# Designing a minibinder against an Asp23/Gls24 family protein

A tyrosine sits in a loop of the target, the only aromatic residue at a site assembled from loops, strands and helix. The target is an Asp23/Gls24 family envelope stress response protein from Actinomycetes, and the binder is a 73-residue minibinder.

Target sequence: MAARVAQAVERTPGVVGLHGGRFGEVATYRPGGRIAGVRLGETAQVHVVVEYGTRVPDVAAAVRDAVAPLVDTPVDVTVEDVAAPGATSTRPDAEPPSPTDHPSGRTS

Starting binder: SSEEERLLEMEELKRRLEYLRNQRFSAKDKEMMKKLAERFKERVERVKKINPELGEEMERILRDIERKIDRLQ

In silico complex, binder last:
């Protein structure tokens, strides 16, 4: 469930990404790893970074609309930051690369 | 250098503040925008310690944002 919520958020126009909160406290933990910025309980808590140059409240509303069909609870969207698309700030390290033909890299 | 990277990050933060100052939002958005402004306030205070002239300029922009938020019903 949390992974479907995260995917819907990430696909929403104007979202740079999910944000785990100031201390990483907003997350869902599961055997496959940590999903930052999503916590499901009495509400569906979603924390996001919004794209620079968009209208922040409009993006937040779009996120809420994208998540609402996936959950049975109210949706609570928090905007943590605004950033440029593709900014190299902090990235969650739970996102592995796609290693279908990963070269071994440089080893002696 | 890391000093050049730090300055670029602080100038980028100023641009984010200018963008937020240009936002139009309604009373429904007040709490969301207050939280966002508070997160920027912490960063502006750090910039003031490193580069006081830039930080004071950013603080002026932040005050404009806070006034817009306070005018919401």
């Amino acid at each position: 469930m949390a992974a479907r919520v995260a995917q819907a958020v990430e696909r929403t126009p104007g979202v740079v990404g999910l944000h785990g909160g100031r201390f990483g406290e907003v997350a869902t933990y599961r055997p496959g790893g940590r999903i930052a910025g999503v916590r499901l309980g009495e509400t569906a808590q979603v924390h996001v970074v919004v794209e620079y140059g968009t209208r922040v409240p409009d993006v937040a509303a779009a996120v809420r609309d994208a998540v609402a069909p996936l959950v049975d609870t109210p949706v609570d969207v928090t905007v943590e930051d605004v950033a440029a698309p593709g900014a190299t700030s902090t990235r969650p390290d739970a996102e592995p690369p796609s290693p279908t033909d990963h070269p071994s890299g440089r080893t002696s | 250098s890391s000093e050049e990277e730090r300055l670029l990050e602080m100038e980028e933060l100023k641009r984010r503040l200018e963008y937020l100052r240009n936002q139009r939002f309604s009373a429904k958005d007040k709490e969301m925008m207050k939280k966002l402004a508070e997160r920027f306030k912490e960063r502006v205070e750090r910039v003031k310690k490193i580069n006081p002239e830039l930080g004071e300029e950013m603080e002026r922009i932040l005050r404009d944002i806070e006034r817009k938020i306070d005018r919401l019903q």

All the structures and binding outcomes here come from a model, and none has been measured. Each design applies one or two changes to the working design, the best binder so far. At the outset that is the starting sequence, which the model cannot place on the target with confidence.

## 1. R24V

What happens when an arginine in the binder's loop becomes a small, branched valine? The predicted effect of R24V is neutral. The binder has no dependable placement with either residue, so there are no contacts to compare, and R24 stays.

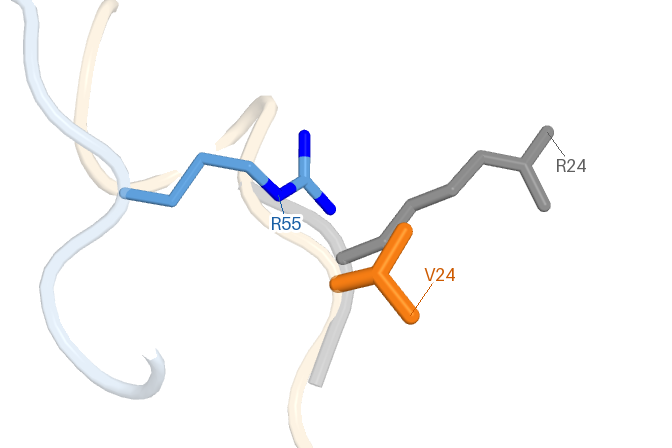
R24V beside target R55, with the old side chain in gray, the new one in orange and the target in blue. These views use one predicted model apiece and draw its polar contacts as dashes; the discussion ignores those that don't recur across predictions.

## 2. R16K and F25L

Can two conservative changes, R16K in the first helix and F25L in the loop, make a difference? Their predicted effect is large and positive, and the binder now takes a definite position. Its K16 lies against target Y52, D81 and V82, forming a salt bridge with D81 and a hydrogen bond to the backbone of V82. Its L25 rests on target P57.

An amine suits an acidic site, and leucine suits proline's nonpolar ring, but this design cannot divide the credit between them. Both changes enter the working design.

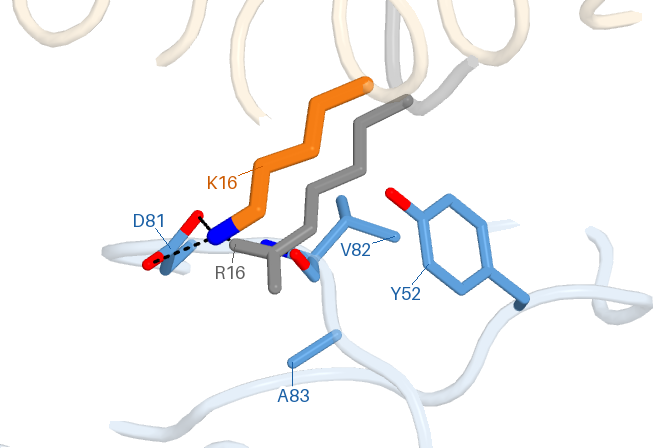
R16K with target Y52, D81, V82 and A83.

## 3. D29E and M33F

What if two residues of the second helix grow, through D29E and M33F? The predicted effect is negative, and neither is kept. Binder E29 preserves aspartate's salt bridge to target R55 and its contact with P57, but comes close to the like charge of target D58. Binder F33 touches target V56 as well as the P57 that methionine already meets. Charge repulsion may be the cost, although the bulky ring could also be responsible.

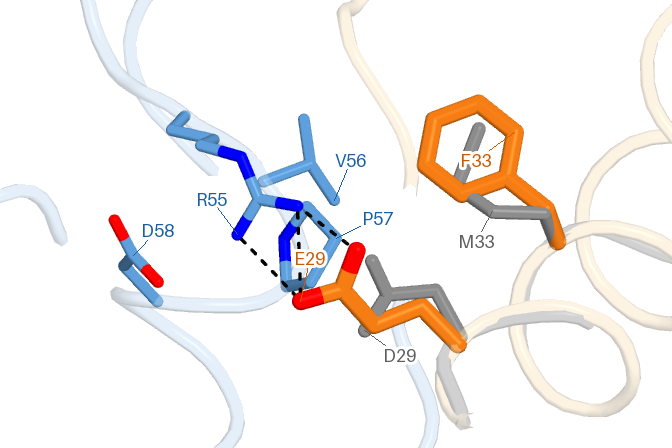
D29E and M33F alongside target R55, V56, P57 and D58.

## 4. D29T and M33I

How do the same positions take to branched side chains, with D29T and M33I? Here the predicted effect is strongly negative. Binder T29 still touches target P57 but has no charge to pair with R55, while binder I33 reaches both V56 and P57 on the target. Among other rearrangements, binder L25 and M32 leave target P57, and binder R24 approaches the like-charged target R55. The missing salt bridge is a plausible cause, though the changes are not separated here. Both are dropped.

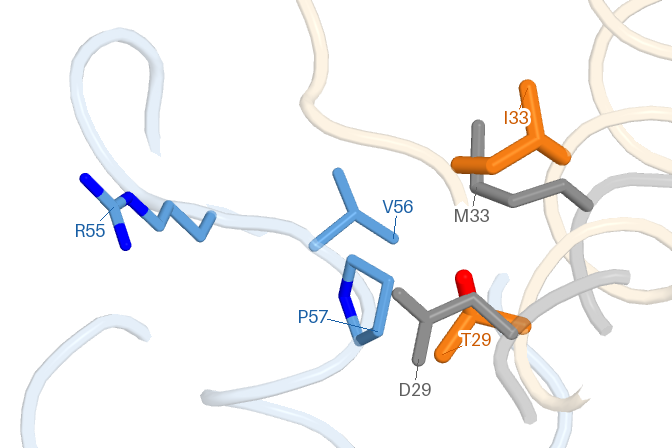
D29T and M33I near target R55, V56 and P57.

## 5. K16L

Can leucine stand in for lysine in the first helix? K16L has a large negative predicted effect. Leucine keeps the packing against target Y52 and V82, but loses the salt bridge to D81 and the hydrogen bond to the V82 backbone. The bridge from binder D29 to target R55 also disappears. Lysine's charged tip appears to supply something that hydrocarbon cannot, and K16 remains.

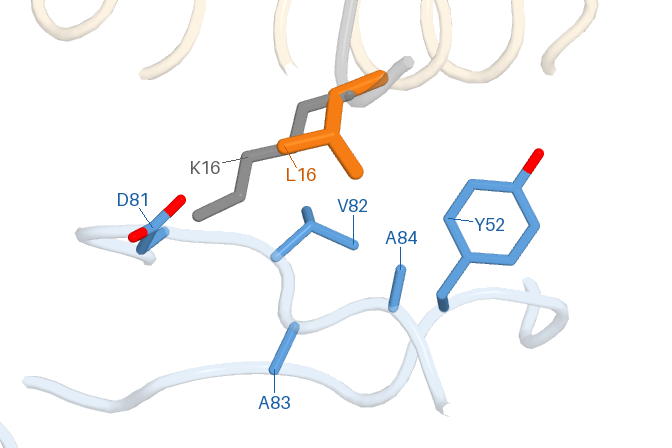
K16L among target Y52, D81, V82, A83 and A84.

## 6. R15E and L25S

What follows from reversing a charge with R15E while shortening a loop side chain with L25S? The pair is strongly negative in its predicted effect, and is set aside. Binder position 15 only grazes target Y52 with either charge. At position 25, leucine's packing on target P57 gives way to serine's faint contact with R55 and P57. Losing nonpolar cover over the proline is the more visible explanation, but a cost from the charge reversal cannot be excluded.

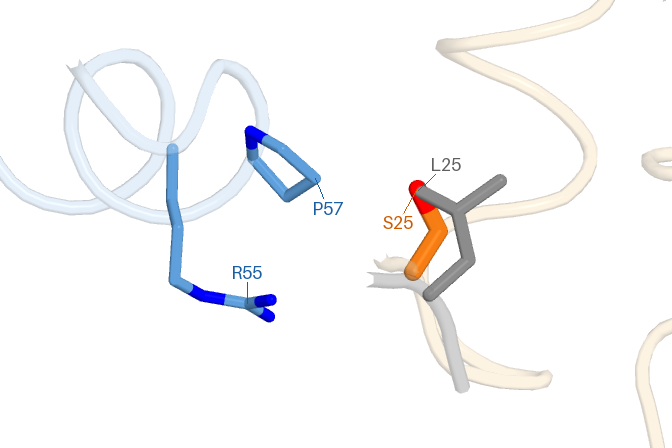
L25S next to target R55 and P57.

## 7. D29S

What does a small, polar serine do in place of binder D29? The predicted effect of D29S is large and negative. Serine stays against target P57 but gives up the salt bridge to R55. Binder Q23 and L25 lose packing on target V56 and P57 respectively, although binder M32 and M33 gain some elsewhere.

This time position 29 changes alone. Since the threonine design lacks the same bridge, the acid probably helps hold this region in place. D29 is retained.

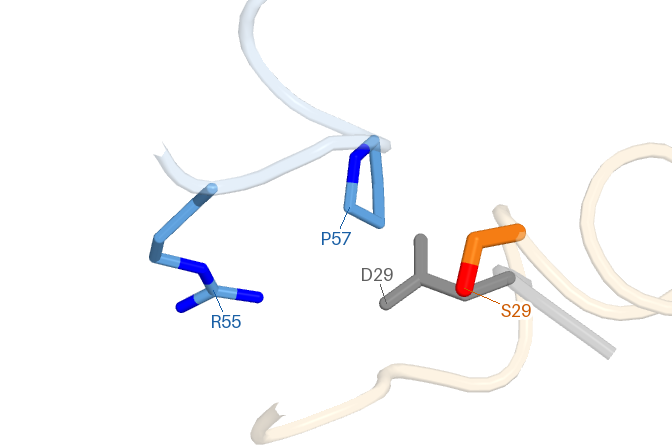
D29S with target R55 and P57.

## 8. K16M

Methionine is long and unbranched like lysine, so how does K16M fare? Its predicted effect is strongly negative. Of lysine's contacts with target Y52, D81 and V82, only the packing on Y52 survives, and neighbouring binder Y19 exchanges some hydrogen bonds for packing. With leucine and methionine both falling well short, the likely requirement is the amine that links target D81 and the V82 backbone. The working design keeps its lysine.

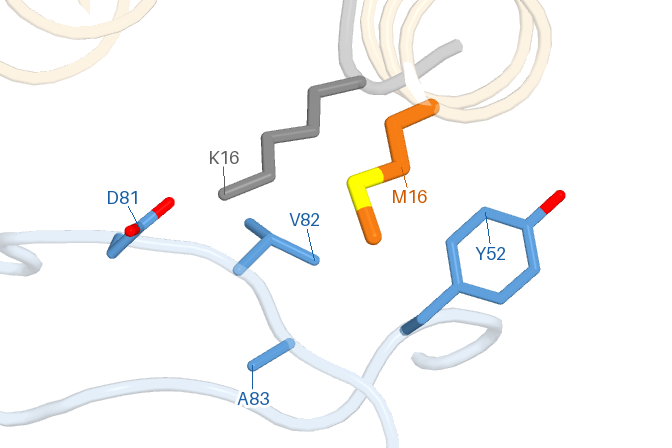
K16M beside target Y52, D81, V82 and A83.

## 9. R43F

What comes of putting an aromatic ring into the second helix with R43F? The predicted effect is negative. Binder R43 forms a salt bridge with target D81, whereas phenylalanine merely brushes target T90, and the binder shifts its position. Target D81 thus has two positive partners in the working design, binder K16 and R43, and both seem to contribute. Arginine stays.

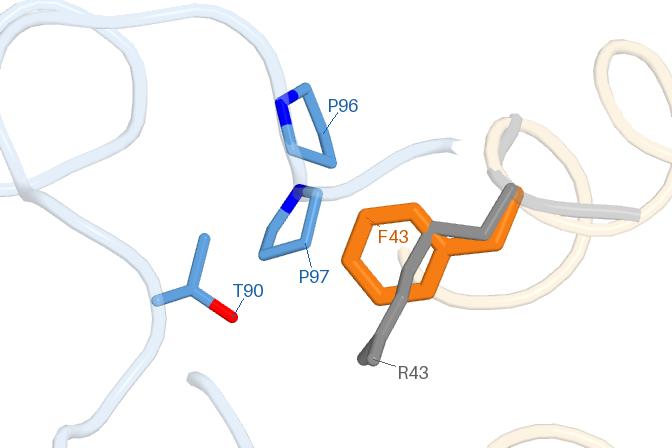
R43F near target T90, P96 and P97, with the old binder overlaid on the new pose.

## 10. E42W

And what of an aromatic ring one position earlier, with E42W? The predicted effect is roughly neutral. Binder E42 both packs against target R22 and forms a salt bridge with it, while tryptophan keeps only the packing. Either this bridge contributes little, or a broad ring against arginine makes up for its loss. With no clear gain, the working design keeps E42.

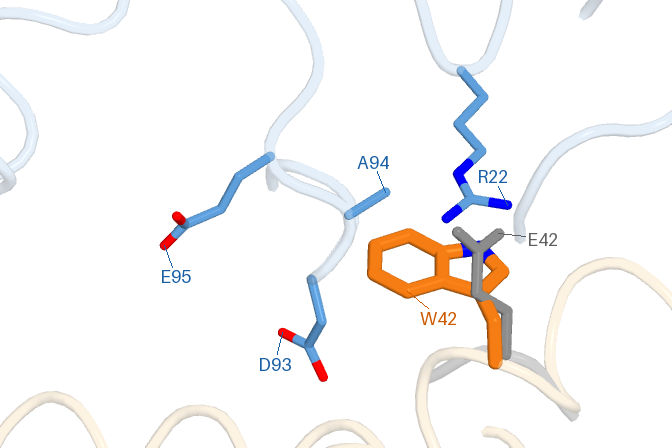
E42W with target R22, D93, A94 and E95, the old binder superimposed on the new pose.

## 11. Y19F

What is a single hydroxyl in the first helix worth? Removing it with Y19F has a positive predicted effect. Binder Y19 packs against target Y52, G53 and V82, and hydrogen-bonds to T54 and to the backbones of G53 and T54. Phenylalanine loses those bonds, keeps the packing and adds target V56.

A polar group must shed water to enter an interface, so its hydrogen bonds need not yield a net gain. A wholly nonpolar ring may simply fit this patch better. F19 is carried forward.

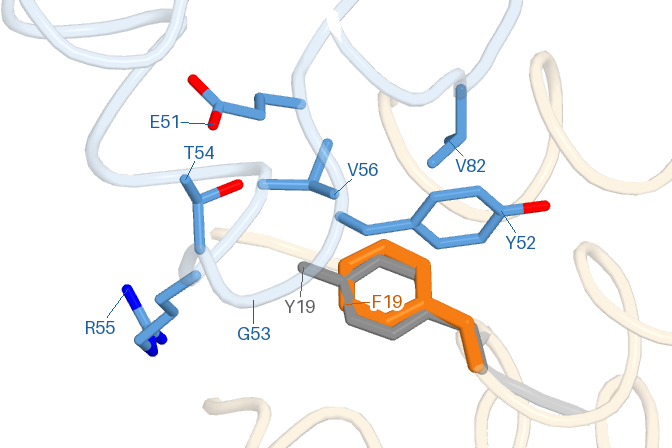
Y19F among target Y52, G53, T54, V56 and V82 and their neighbours.

## 12. R39I

How does the second helix respond when R39I replaces a long, charged side chain with a compact, nonpolar one? The predicted effect is positive. Isoleucine gives up arginine's salt bridge with target E80 but still lies against that residue. Meanwhile, binder K35 gains a hydrogen bond and packing with target T78, and binder F40 meets target D81. The benefit may come from the helix seating more closely along the target strand. I39 joins the working design.

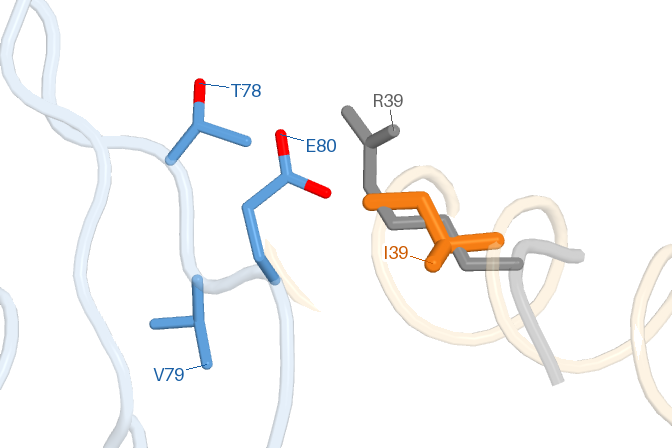
R39I alongside target T78, V79 and E80.

## 13. L36R

What about the opposite kind of exchange a turn away, L36R? It produces a large negative predicted effect. Binder L36 rests against target V79, and arginine both packs against V79 and E80 and hydrogen-bonds to their backbones. Elsewhere, however, binder K16 loses its packing on target Y52 and its bond to the V82 backbone, and binder E12 loses a hydrogen bond to target Y52. Accommodating so long a charged side chain probably costs more than the local bonds repay. The change is discarded.

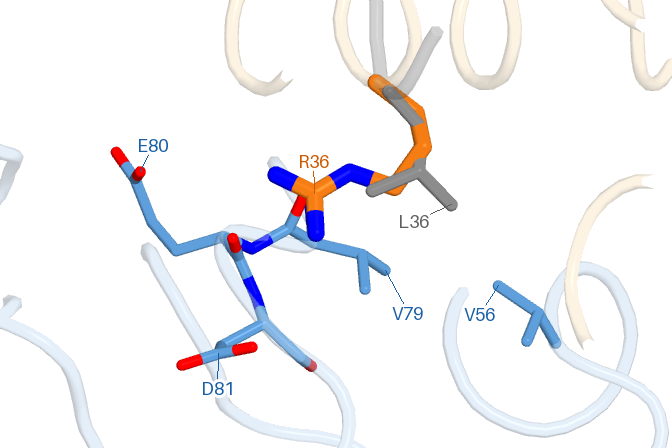
L36R with target V56, V79, E80 and D81.

## 14. L36T

What does threonine do at that same position? For L36T the predicted effect is positive, and the change is adopted. Leucine's packing on target V79 is replaced by a hydrogen bond to its backbone. Binder M32 and M33 gain contact with target A60 and P57 respectively, and binder K35 gains a salt bridge to target D76 while losing its packing on T78.

Arginine also bonds to the V79 backbone, so threonine's advantage may lie in doing so while small and uncharged. The bond from binder E12 to target Y52 disappears here too, which suggests that it is dispensable.

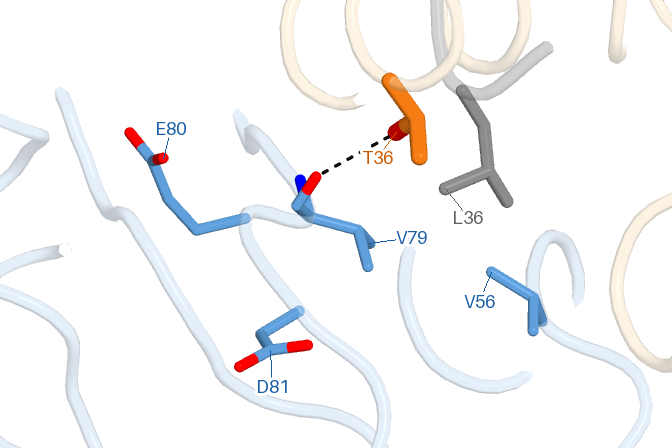
L36T beside target V56, V79, E80 and D81.

## 15. V47A

Does trimming a valine farther along the second helix matter? The predicted effect of V47A is essentially nil. Neither side chain makes lasting contact with the target, which fits the lack of response. V47 stays in the working design.

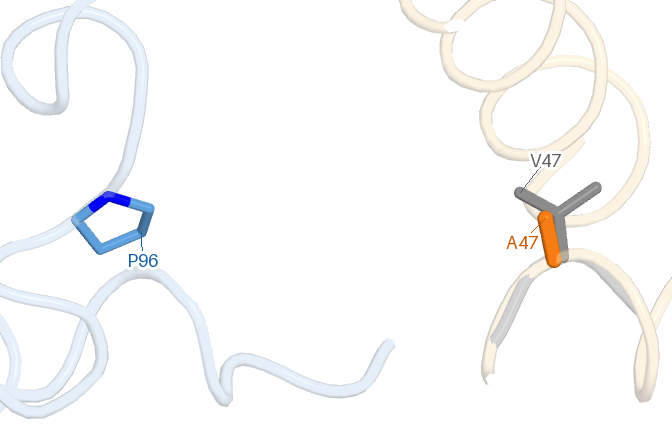
V47A with target P96.

## 16. E9R

What happens when E9R reverses a charge early in the first helix? The predicted effect comes out about neutral. Binder E9 has no consistent partner on the target, and arginine only skims target E95 and P96. Binder K16 loses its packing on target Y52 with no evident penalty, while keeping its polar contacts. The change is not taken up.

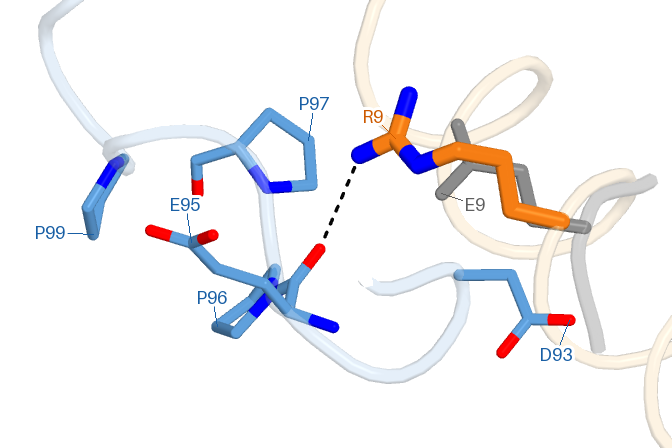
E9R near target D93, E95, P96, P97 and P99.

## 17. K41R

Does the choice between two positive side chains matter in K41R? In predicted effect, the change is neutral. Binder position 41 lies in the second helix, but neither lysine nor arginine engages the target steadily from there, so arginine's extra hydrogen-bonding capacity apparently goes unused. K41 is kept.

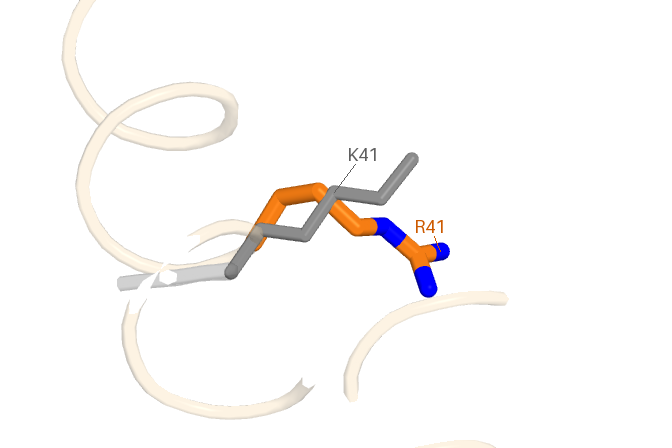
K41R on the binder, with no target residue near enough to draw.

## 18. L25Q

Can glutamine, close to leucine in size, take its place in the binder's loop? L25Q has a negative predicted effect. Packing on target P57 dwindles to a glancing contact with R55 and P57. Binder K35 also loses a hydrogen bond to the backbone of target V77, and binder K16 comes away from target Y52. This single change supports what the serine design suggests, that the proline is better matched by a nonpolar partner. L25 remains.

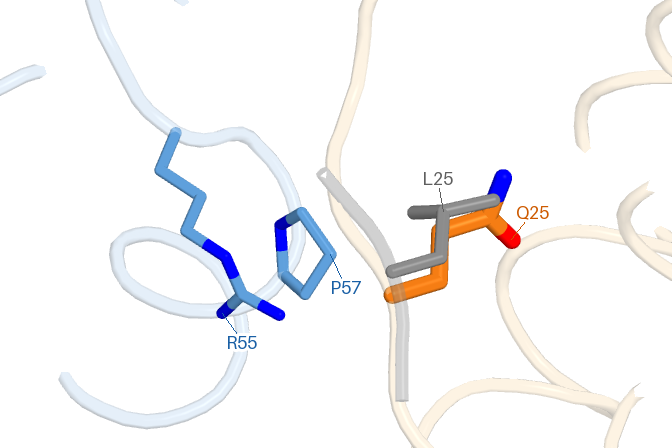
L25Q next to target R55 and P57.

## The resulting binder

Design 14 is the best overall, carrying R16K, Y19F, F25L, L36T and R39I. Their combined predicted effect relative to the start is large and positive, and the interface is modelled with confidence.

Final binder: SSEEERLLEMEELKRKLEFLRNQRLSAKDKEMMKKTAEIFKERVERVKKINPELGEEMERILRDIERKIDRLQ

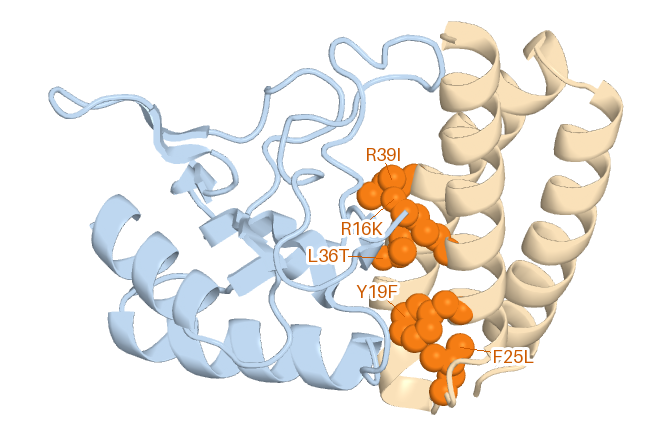
The whole final complex, with the target in pale blue, the binder in pale orange and the side chains that differ from the start as orange spheres.

## What this target wants from a binder

The predictions favor charged partners for target D81 and R55. Binder K16 and R43 both pair with D81, and the lysine also bonds to the backbone of target V82. Binder D29 pairs with R55. Other salt bridges look less important, since those to target R22 and E80 can be given up at no predicted cost.

Around these charges, the predictions favor nonpolar packing: phenylalanine at binder position 19 against target Y52, G53, V56 and V82, and leucine at position 25 on target P57. Binder M32 and M33 add to the cover over that proline, though neither is tested alone. Along target V79 and E80, compact side chains are preferred, with threonine at binder position 36 bonding to the backbone and isoleucine at 39 providing packing.

The changes to avoid, by these predictions, are removing the charge at binder positions 16, 29 or 43, making position 25 polar, and placing a long, charged side chain at 36. A longer acid at 29 may also be unwelcome near target D58. The changes tried at binder positions 9, 41 and 47, outside the main contact surface, offer no expected gain in binding.